# Mutating a nanobody against a bacterial NTF2 family protein

The target is a bacterial nuclear transport factor 2 family protein.

Target sequence: MTRTEAFEKAWRLAMKGDFTLVDEIYHPDYKATDVTTGIEHNLADDKAVVSSFAEEVTIGPYKTLSESENSLQVHPFSRFKNKEIFNSGKTSITYKEGKIVTQTSTMEDLDYDPSEGQDWNWEDYE

Starting nanobody, numbered sequentially along the chain: QVQLQESGGGLVQAGGSLRLSCAASGNIDSIYGMGWYRQAPGKEREFVAAIGYLGKANYADSVKGRFTISRDNAKNTVYLQMNSLKPEDTAVYYCASIIRNYWGQGTQVTVSS

In silico complex, binder last:
């Protein structure tokens, strides 16, 4: 299982309310940083936020943008289920002792459906 | 562009209540979830509550049972009802869009003993 597949599997279960894999892949020293504001938040905050909107959003496939010994950058797509609103994300991850220790994310709106013309569809990820 | 404006902060005695409001304007069709964060002097900003567009709410452990987040989508407004306030709830409270990184300017809440 690649590190991208492990990250994706953990958060897909989390979107269904099961955080067991999230708890396994994150380092106790984990901190997330909001790139724009520089505000730090912890894993408990991330879980609460995801729990508030998990039923409203479909997360599409994760693509690996770059990878090194202790870093990973992934690119998820998302759709708001009851609206034609699409987003593209970029998440940069660092590892300590084989577990995620930092995570930074950016997000942008898309004015198009990223699944069109691709070999996947949103229903595959619901 | 989205603008968020908090209101409803103030001075209150311990045990009292306040209701904060966060009005959203601008390109509001791109807002999913909303949340409240707070920052006390000399401390890092911490999570308080989040609510999805469909109304599912989650809270930090320190405020569960005392605070209630709600939203009125017709008014593009999110509320934080704060009951049983304690001196440790004293902070600047910020409204934020979740995921999209829009932040309000903050409103001061001061709880006296």
């Amino acid at each position: 299982m690649t590190r991208t597949e492990a990250f994706e599997k953990a958060w897909r279960l989390a979107m269904k309310g099961d955080f067991t894999l999230v708890d396994e892949i994150y380092h106790p020293d984990y901190k997330a940083t909001d790139v724009t504001t520089g505000i730090e938040h912890n894993l408990a905050d991330d879980k609460a936020v995801v729990s508030s909107f998990a039923e409203e959003v479909t997360i599409g496939p994760y693509k690996t943008l770059s990878e090194s010994e202790n870093s990973l950058q992934v690119h998820p797509f998302s759709r708001f289920k009851n609206k034609e609103i699409f987003n593209s994300g970029k998440t940069s991850i660092t590892y300590k002792e084989g577990k995620i220790v930092t995570q930074t994310s950016t997000m942008e709106d898309l004015d198009y459906d990223p699944s069109e013309g691709q070999d996947w569809n949103w229903e595959d990820y619901e | 562009q989205v603008q968020l404006q908090e209101s409803g902060g103030g001075l209150v005695q311990a045990g009292g209540s306040l209701r904060l409001s966060c009005a959203a304007s601008g390109n509001i069709d791109s807002i999913y979830g909303m949340g409240w964060y707070r920052q006390a002097p000399g401390k890092e900003r911490e999570f308080v509550a989040a609510i999805g567009y469909l109304g599912k709410a989650n809270y930090a452990d320190s405020v569960k049972g005392r605070f209630t987040i709600s939203r009125d989508n017709a008014k593009n407004t999110v509320y934080l009802q704060m009951n049983s306030l304690k001196p440790e709830d004293t902070a600047v409270y910020y409204c934020a869009s979740i995921i999209r990184n829009y932040w309000g300017q903050g409103t001061q809440v001061t709880v006296s003993s």

All structures and binding changes described here come from a computational model, not from experiment.

1. The first variant carries S30D in CDR1, where the serine only grazes target D109. Predicted affinity is about the same, so the starting design stays the reference. The aspartate puts a like charge near D109, a cost perhaps offset by gains elsewhere, such as binder Y37 against target I39.

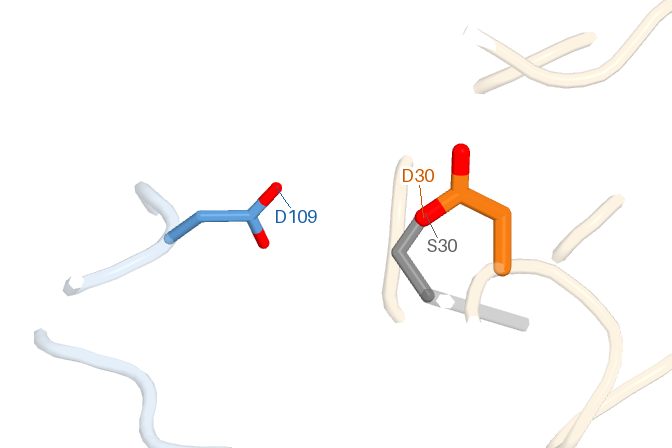
S30D beside target D109, with the old side chain gray, the new one orange and the target's residues blue. Only one of the repeated predictions is pictured each time, with dashes for its possible hydrogen bonds; some don't hold up in repeat predictions, and the text doesn't count them.

2. Y32E, G52A and K56Y come together. Binder Y32 rests on target F80 and I85, G52 skims target S52 and E56, and K56 forms a salt bridge with target E55. The set is predicted to be very harmful. The model cannot place this variant reliably, so the loss cannot be traced to any one contact.

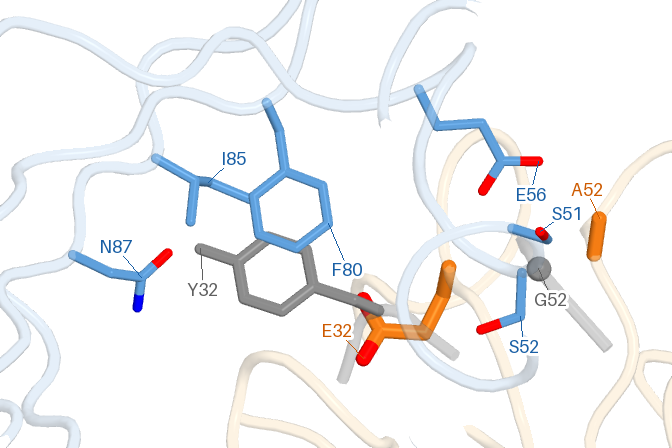
Y32E and G52A with target S52, E56, F80 and I85.

3. Y32F alters the same tyrosine, alongside Y53L and L54V in CDR2. Binder Y53 lies against target F80 and K83 and hydrogen-bonds to the latter, while L54 leans on target E56. Predicted affinity is lower. F32 keeps its packing and the backbone hydrogen bonds to E56 survive, but L53 and V54 lose the other contacts, which may account for the drop.

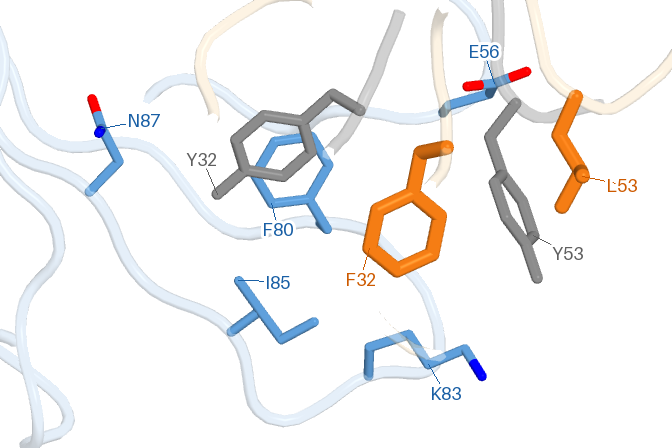
Y32F and Y53L with target E56, F80, K83 and I85.

4. Next are D29Y, A57L and N58I. Binder D29 and A57 just brush target I85 and S52, respectively, whereas N58 meets target A48 and hydrogen-bonds to S52. Together they are expected to reduce affinity sharply. No dependable binding geometry emerges to explain why.

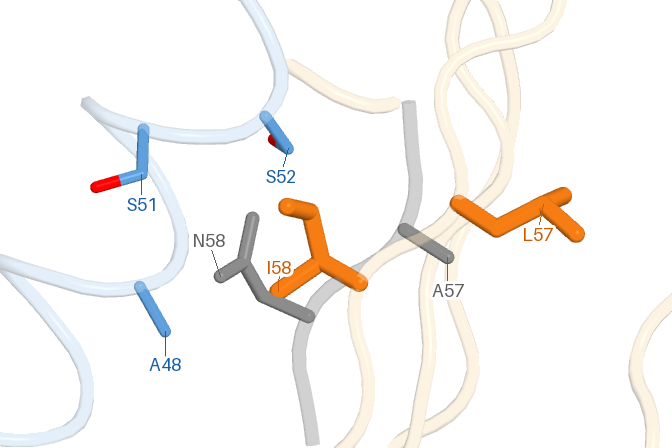
N58I and A57L with target A48, S51 and S52.

5. N58I is now paired with R100G in CDR3, replacing the residues that hydrogen-bond to target S52 and form a salt bridge with target D109. This is predicted to impair binding severely. I58 settles against target S51 and S52, but G100 holds nothing, and binder A50 loses target V49 and S52. The new packing probably cannot repay the lost polar bonds.

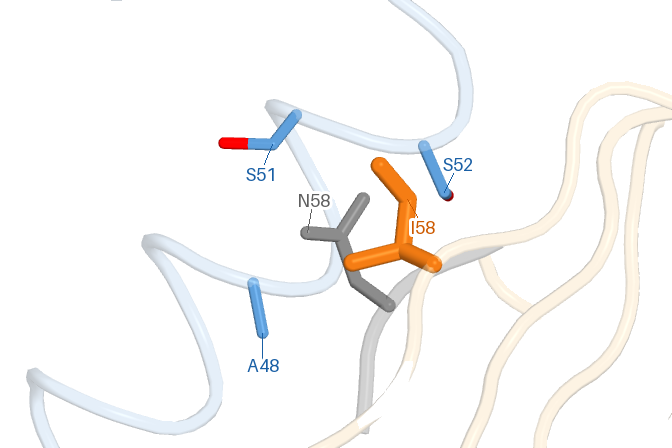
N58I with target A48, S51 and S52.

6. Y32L and R100I replace the ring lying on target F80 and I85 and the charge paired with target D109. The pair is predicted to be harmless, and the reference stands. L32 keeps both partners, I100 lies along target M107, E108 and D109, and binder I99 gains target N87. Here packing may substitute for the salt bridge.

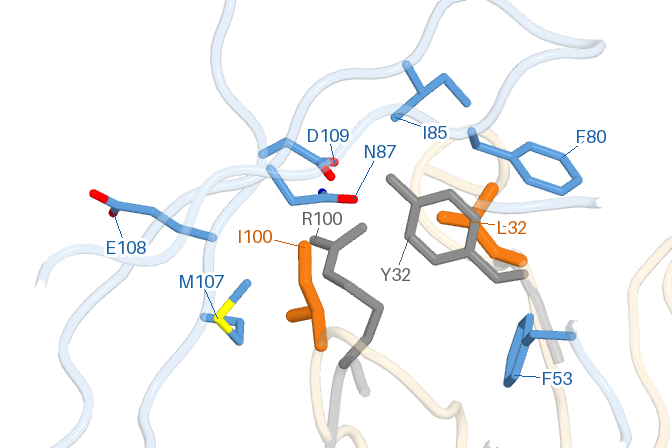
Y32L and R100I with target F80, I85, M107, E108 and D109.

7. A50T accompanies R100N. Binder A50 touches target V49 and has a backbone hydrogen bond with target S52, while R100 pairs with target D109. Predicted affinity falls. T50 makes only glancing contact and N100 has no stable partner, so both sites seem to give up interactions without replacing them.

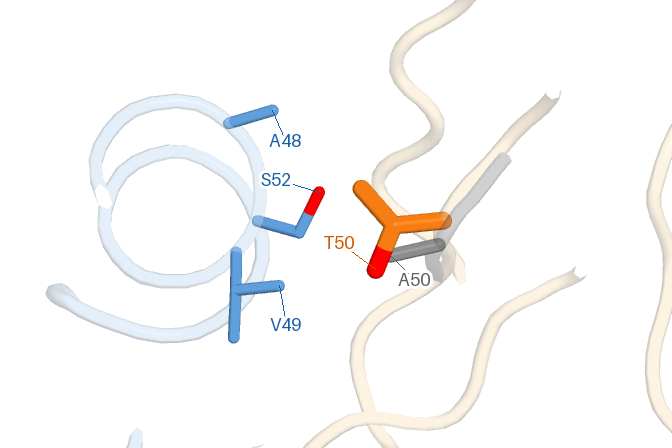
A50T with target A48, V49 and S52.

8. S30G removes the small side chain near target D109. No real change in affinity is expected, and the mutation is not kept. The glycine only skims target I85, and binder Y53 stops packing against target K83. Position 30 appears to contribute little.

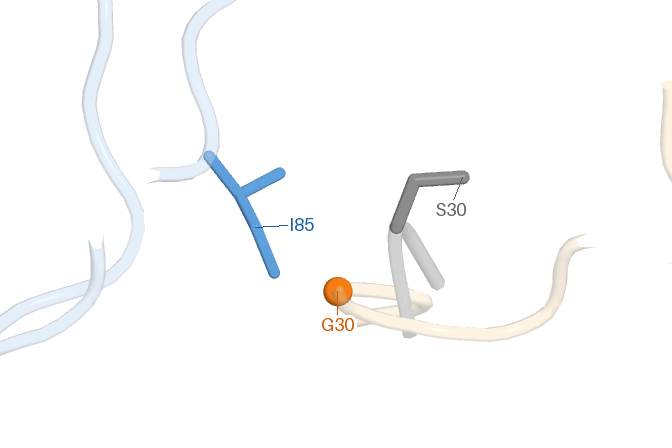
S30G near target I85, with the old binder superposed on the new pose.

9. I51H and L54N both fall in CDR2, where I51 scarcely reaches target S52 and L54 holds target E56 through packing and a backbone hydrogen bond. Predicted affinity is far lower. The variant has no trustworthy placement, though swapping two hydrophobic residues for polar ones might unsettle the loop.

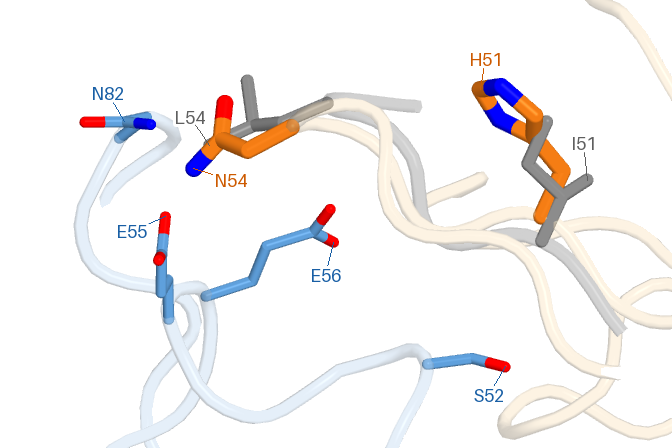
L54N and I51H with target S52, E55 and E56.

10. This variant combines Y53L, G55N and R100S. Binder Y53 engages target E56, F80 and K83, G55 grazes E56, and R100 pairs with target D109. The combination is predicted to be harmful. L53 keeps its packing this time but lacks the hydrogen bond to K83, and neither N55 nor S100 finds a lasting partner. A new hydrogen bond from binder Y32 to D109 apparently does not compensate.

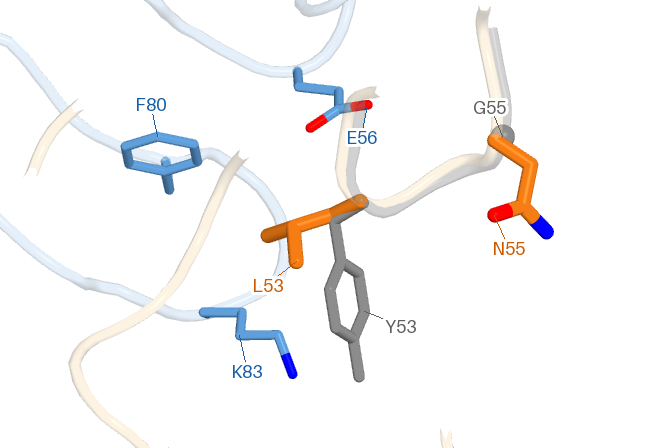
Y53L and G55N with target E56, F80 and K83.

11. N58G and N101K replace two asparagines, the first contacting target A48 and S52, the second hydrogen-bonded to target D34. They are predicted to improve binding, and this variant becomes the reference. The nanobody shifts: K101 takes over the salt bridge to target D109, R100 pairs with D34 instead, and Y37 meets target I39. Binder A50 loses its bond to S52, and I99 leaves target F53. Better charge pairing or the room left by G58 could be responsible, but the two are not separated.

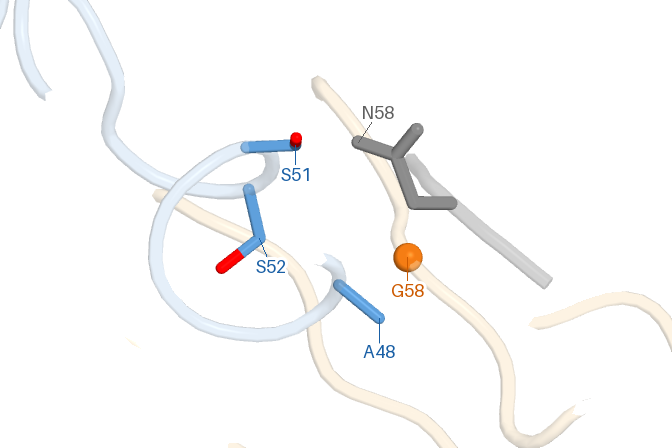
N58G with target A48, S51 and S52.

12. I51V and G52P follow. Binder I51 lies at the fringe of target S52, with which G52 now shares a backbone-to-backbone hydrogen bond. The pair is expected to reduce affinity greatly. No reliable complex results, but proline lacks an amide hydrogen and restricts the backbone, so it plausibly disrupts this close approach.

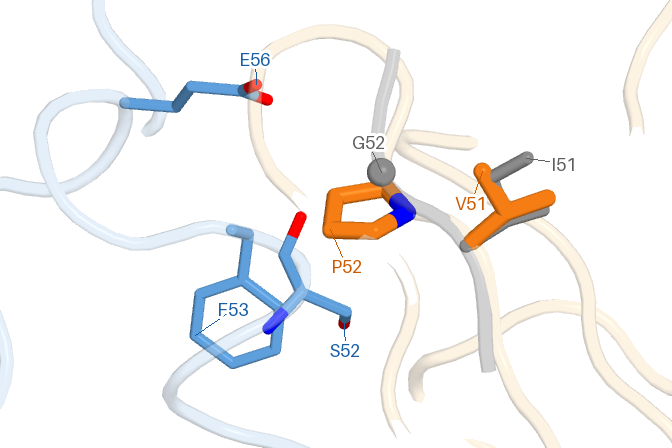
G52P and I51V, superposed on the earlier design's pose, with target S52, F53 and E56.

13. K56R comes with I99L. Binder K56 lies on target S52 and pairs with target E55, while I99 only brushes target N87, M107 and D109. Predicted affinity hardly moves, and neither mutation is kept. R56 preserves the salt bridge and adds target A54, and L99 reaches target F80. Conserving charge and hydrophobicity probably explains the tolerance.

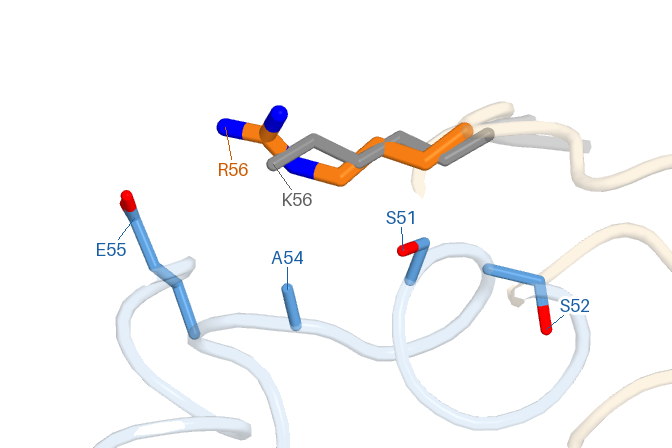
K56R with target S52, A54 and E55.

14. Y32S stands alone. In the reference, this tyrosine hydrogen-bonds to target E56 and sits among target E56, F80, K83 and I85. The mutation is predicted to be helpful and is carried into a new reference. Serine retains the E56 bond and the F80 contact, and binder I28 gains a backbone hydrogen bond with K83. A smaller hydroxyl-bearing side chain may let CDR1 settle closer.

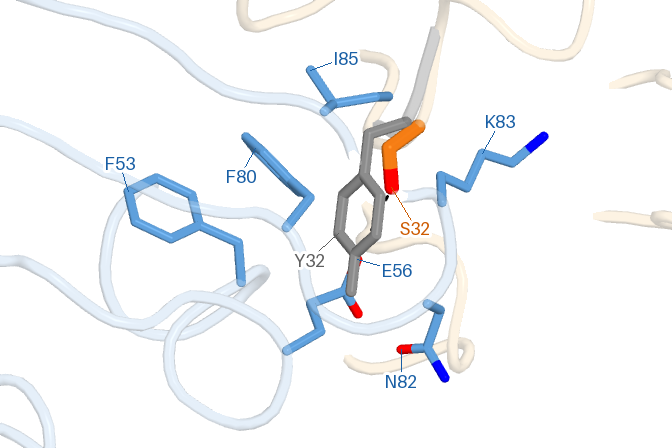
Y32S with target E56, F80, K83 and I85.

15. I28F, I31T and G58R are tried together. Both isoleucines have backbone hydrogen bonds with target K83, and G58 lightly touches target A48 and S52. Predicted affinity drops steeply. R58 lies against target S51 and S52, but F28 and T31 disengage, binder S32 loses its bond to target E56, and Y37 leaves target I39. A disturbed CDR1, added bulk at 58, or both could be the cause.

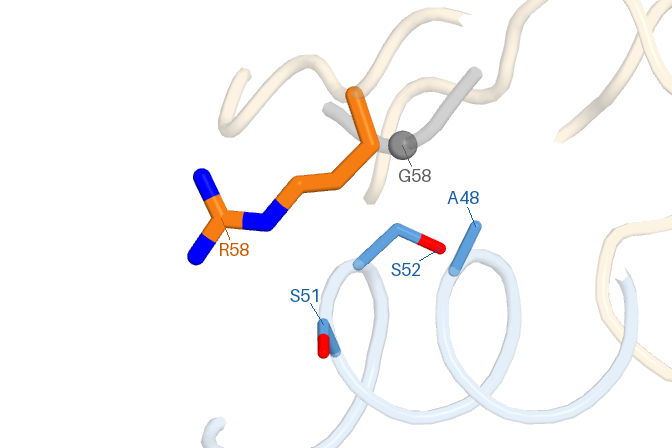
G58R with target A48, S51 and S52.

16. I99L returns by itself, with the isoleucine now resting against target F80. It is predicted to be harmless but brings no clear gain, so the reference is unchanged. Leucine meets the same ring, suggesting that either aliphatic shape serves here.

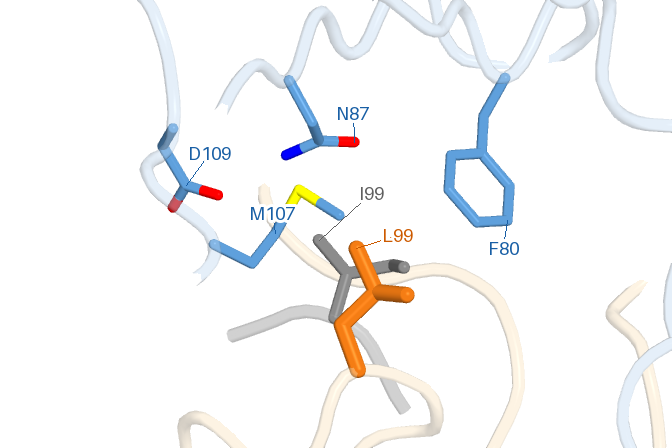
I99L with target F80, N87 and M107.

17. S30A and G52F change a serine at the edge of target I85 and the glycine whose backbone bonds to that of target S52. They are predicted to impair binding greatly, and the model finds no convincing arrangement. Since position 30 tolerates other substitutions, crowding by the phenylalanine is the likelier cause, though it is not tested alone.

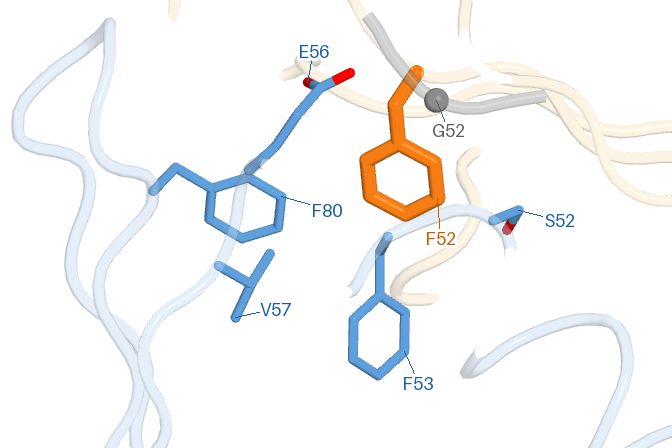
G52F with target S52, F53, E56 and V57.

18. S30D and I99L are combined with K101N, which restores the original asparagine. Binder S30 skims target I85, I99 touches target F80, and K101 by now has no stable partner. The set is expected to enhance affinity and becomes the reference. D30 stays peripheral, but L99 nestles among target F53, V57 and F80 and makes a backbone hydrogen bond with target N87. N101 hydrogen-bonds to target D109 and the backbone of M107, and framework R45 gains a backbone bond with target E40. These gains apparently outweigh the lost bonds from binder I28 and S32. Because S30D and I99L were each neutral alone, K101N or the combination probably helps CDR3 seat better.

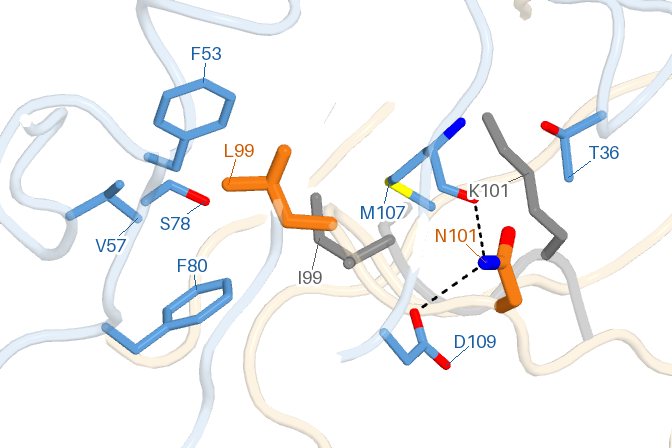
I99L and K101N with target F53, V57, F80, M107 and D109.

19. G52H and N101Y replace the glycine bordering target S52 and E56 and the asparagine bonded to target M107 and D109. Predicted affinity is much lower. Without a credible pose the reason is uncertain, but either ring could be too large for its site.

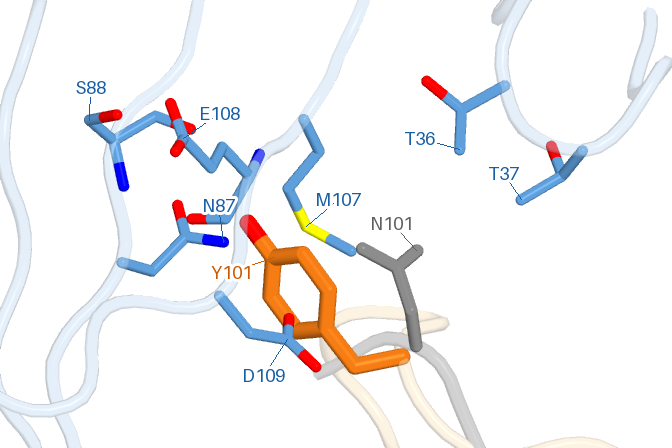
N101Y, superposed on the earlier design's pose, with target N87, M107 and D109.

The best design is variant 18, with predicted affinity far above the start and a confidently modelled interface. Its net mutations are S30D, Y32S, N58G and I99L.

Final sequence: QVQLQESGGGLVQAGGSLRLSCAASGNIDDISGMGWYRQAPGKEREFVAAIGYLGKAGYADSVKGRFTISRDNAKNTVYLQMNSLKPEDTAVYYCASILRNYWGQGTQVTVSS

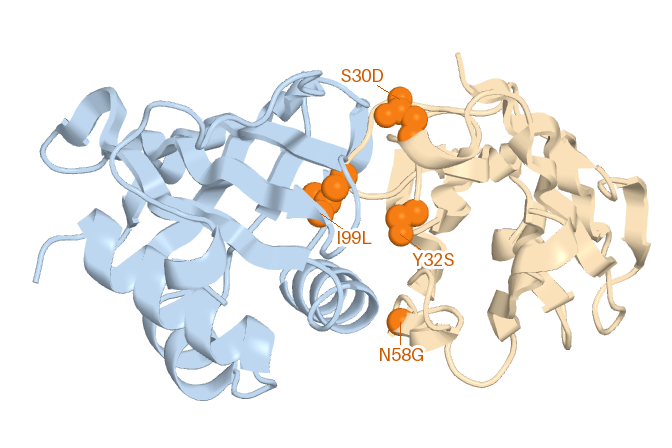
The final complex, with the target pale blue, the binder pale orange and side chains that differ from the start as orange spheres.

The predictions favor a binder that covers this target's hydrophobic patches and meets the neighboring acidic residues with polar groups. In CDR3, that means aliphatic residues at 98 and 99 against target F53, V57 and F80, with R100 and N101 engaging target D109. In CDR2, they favor a positive charge at 56 for target E55, with Y53 and L54 holding target E56 through backbone bonds. Framework Y37, R45 and W103 cover target I39, and F47 covers target A48 and V49, although none of these is varied.

Small residues are favored at binder positions 32, 52 and 58: serine at the first and glycine at the other two. The predictions argue against replacing G52, putting bulk at 58, or trading R100 for glycine or a short polar residue, though each warning rests on variants carrying more than one mutation.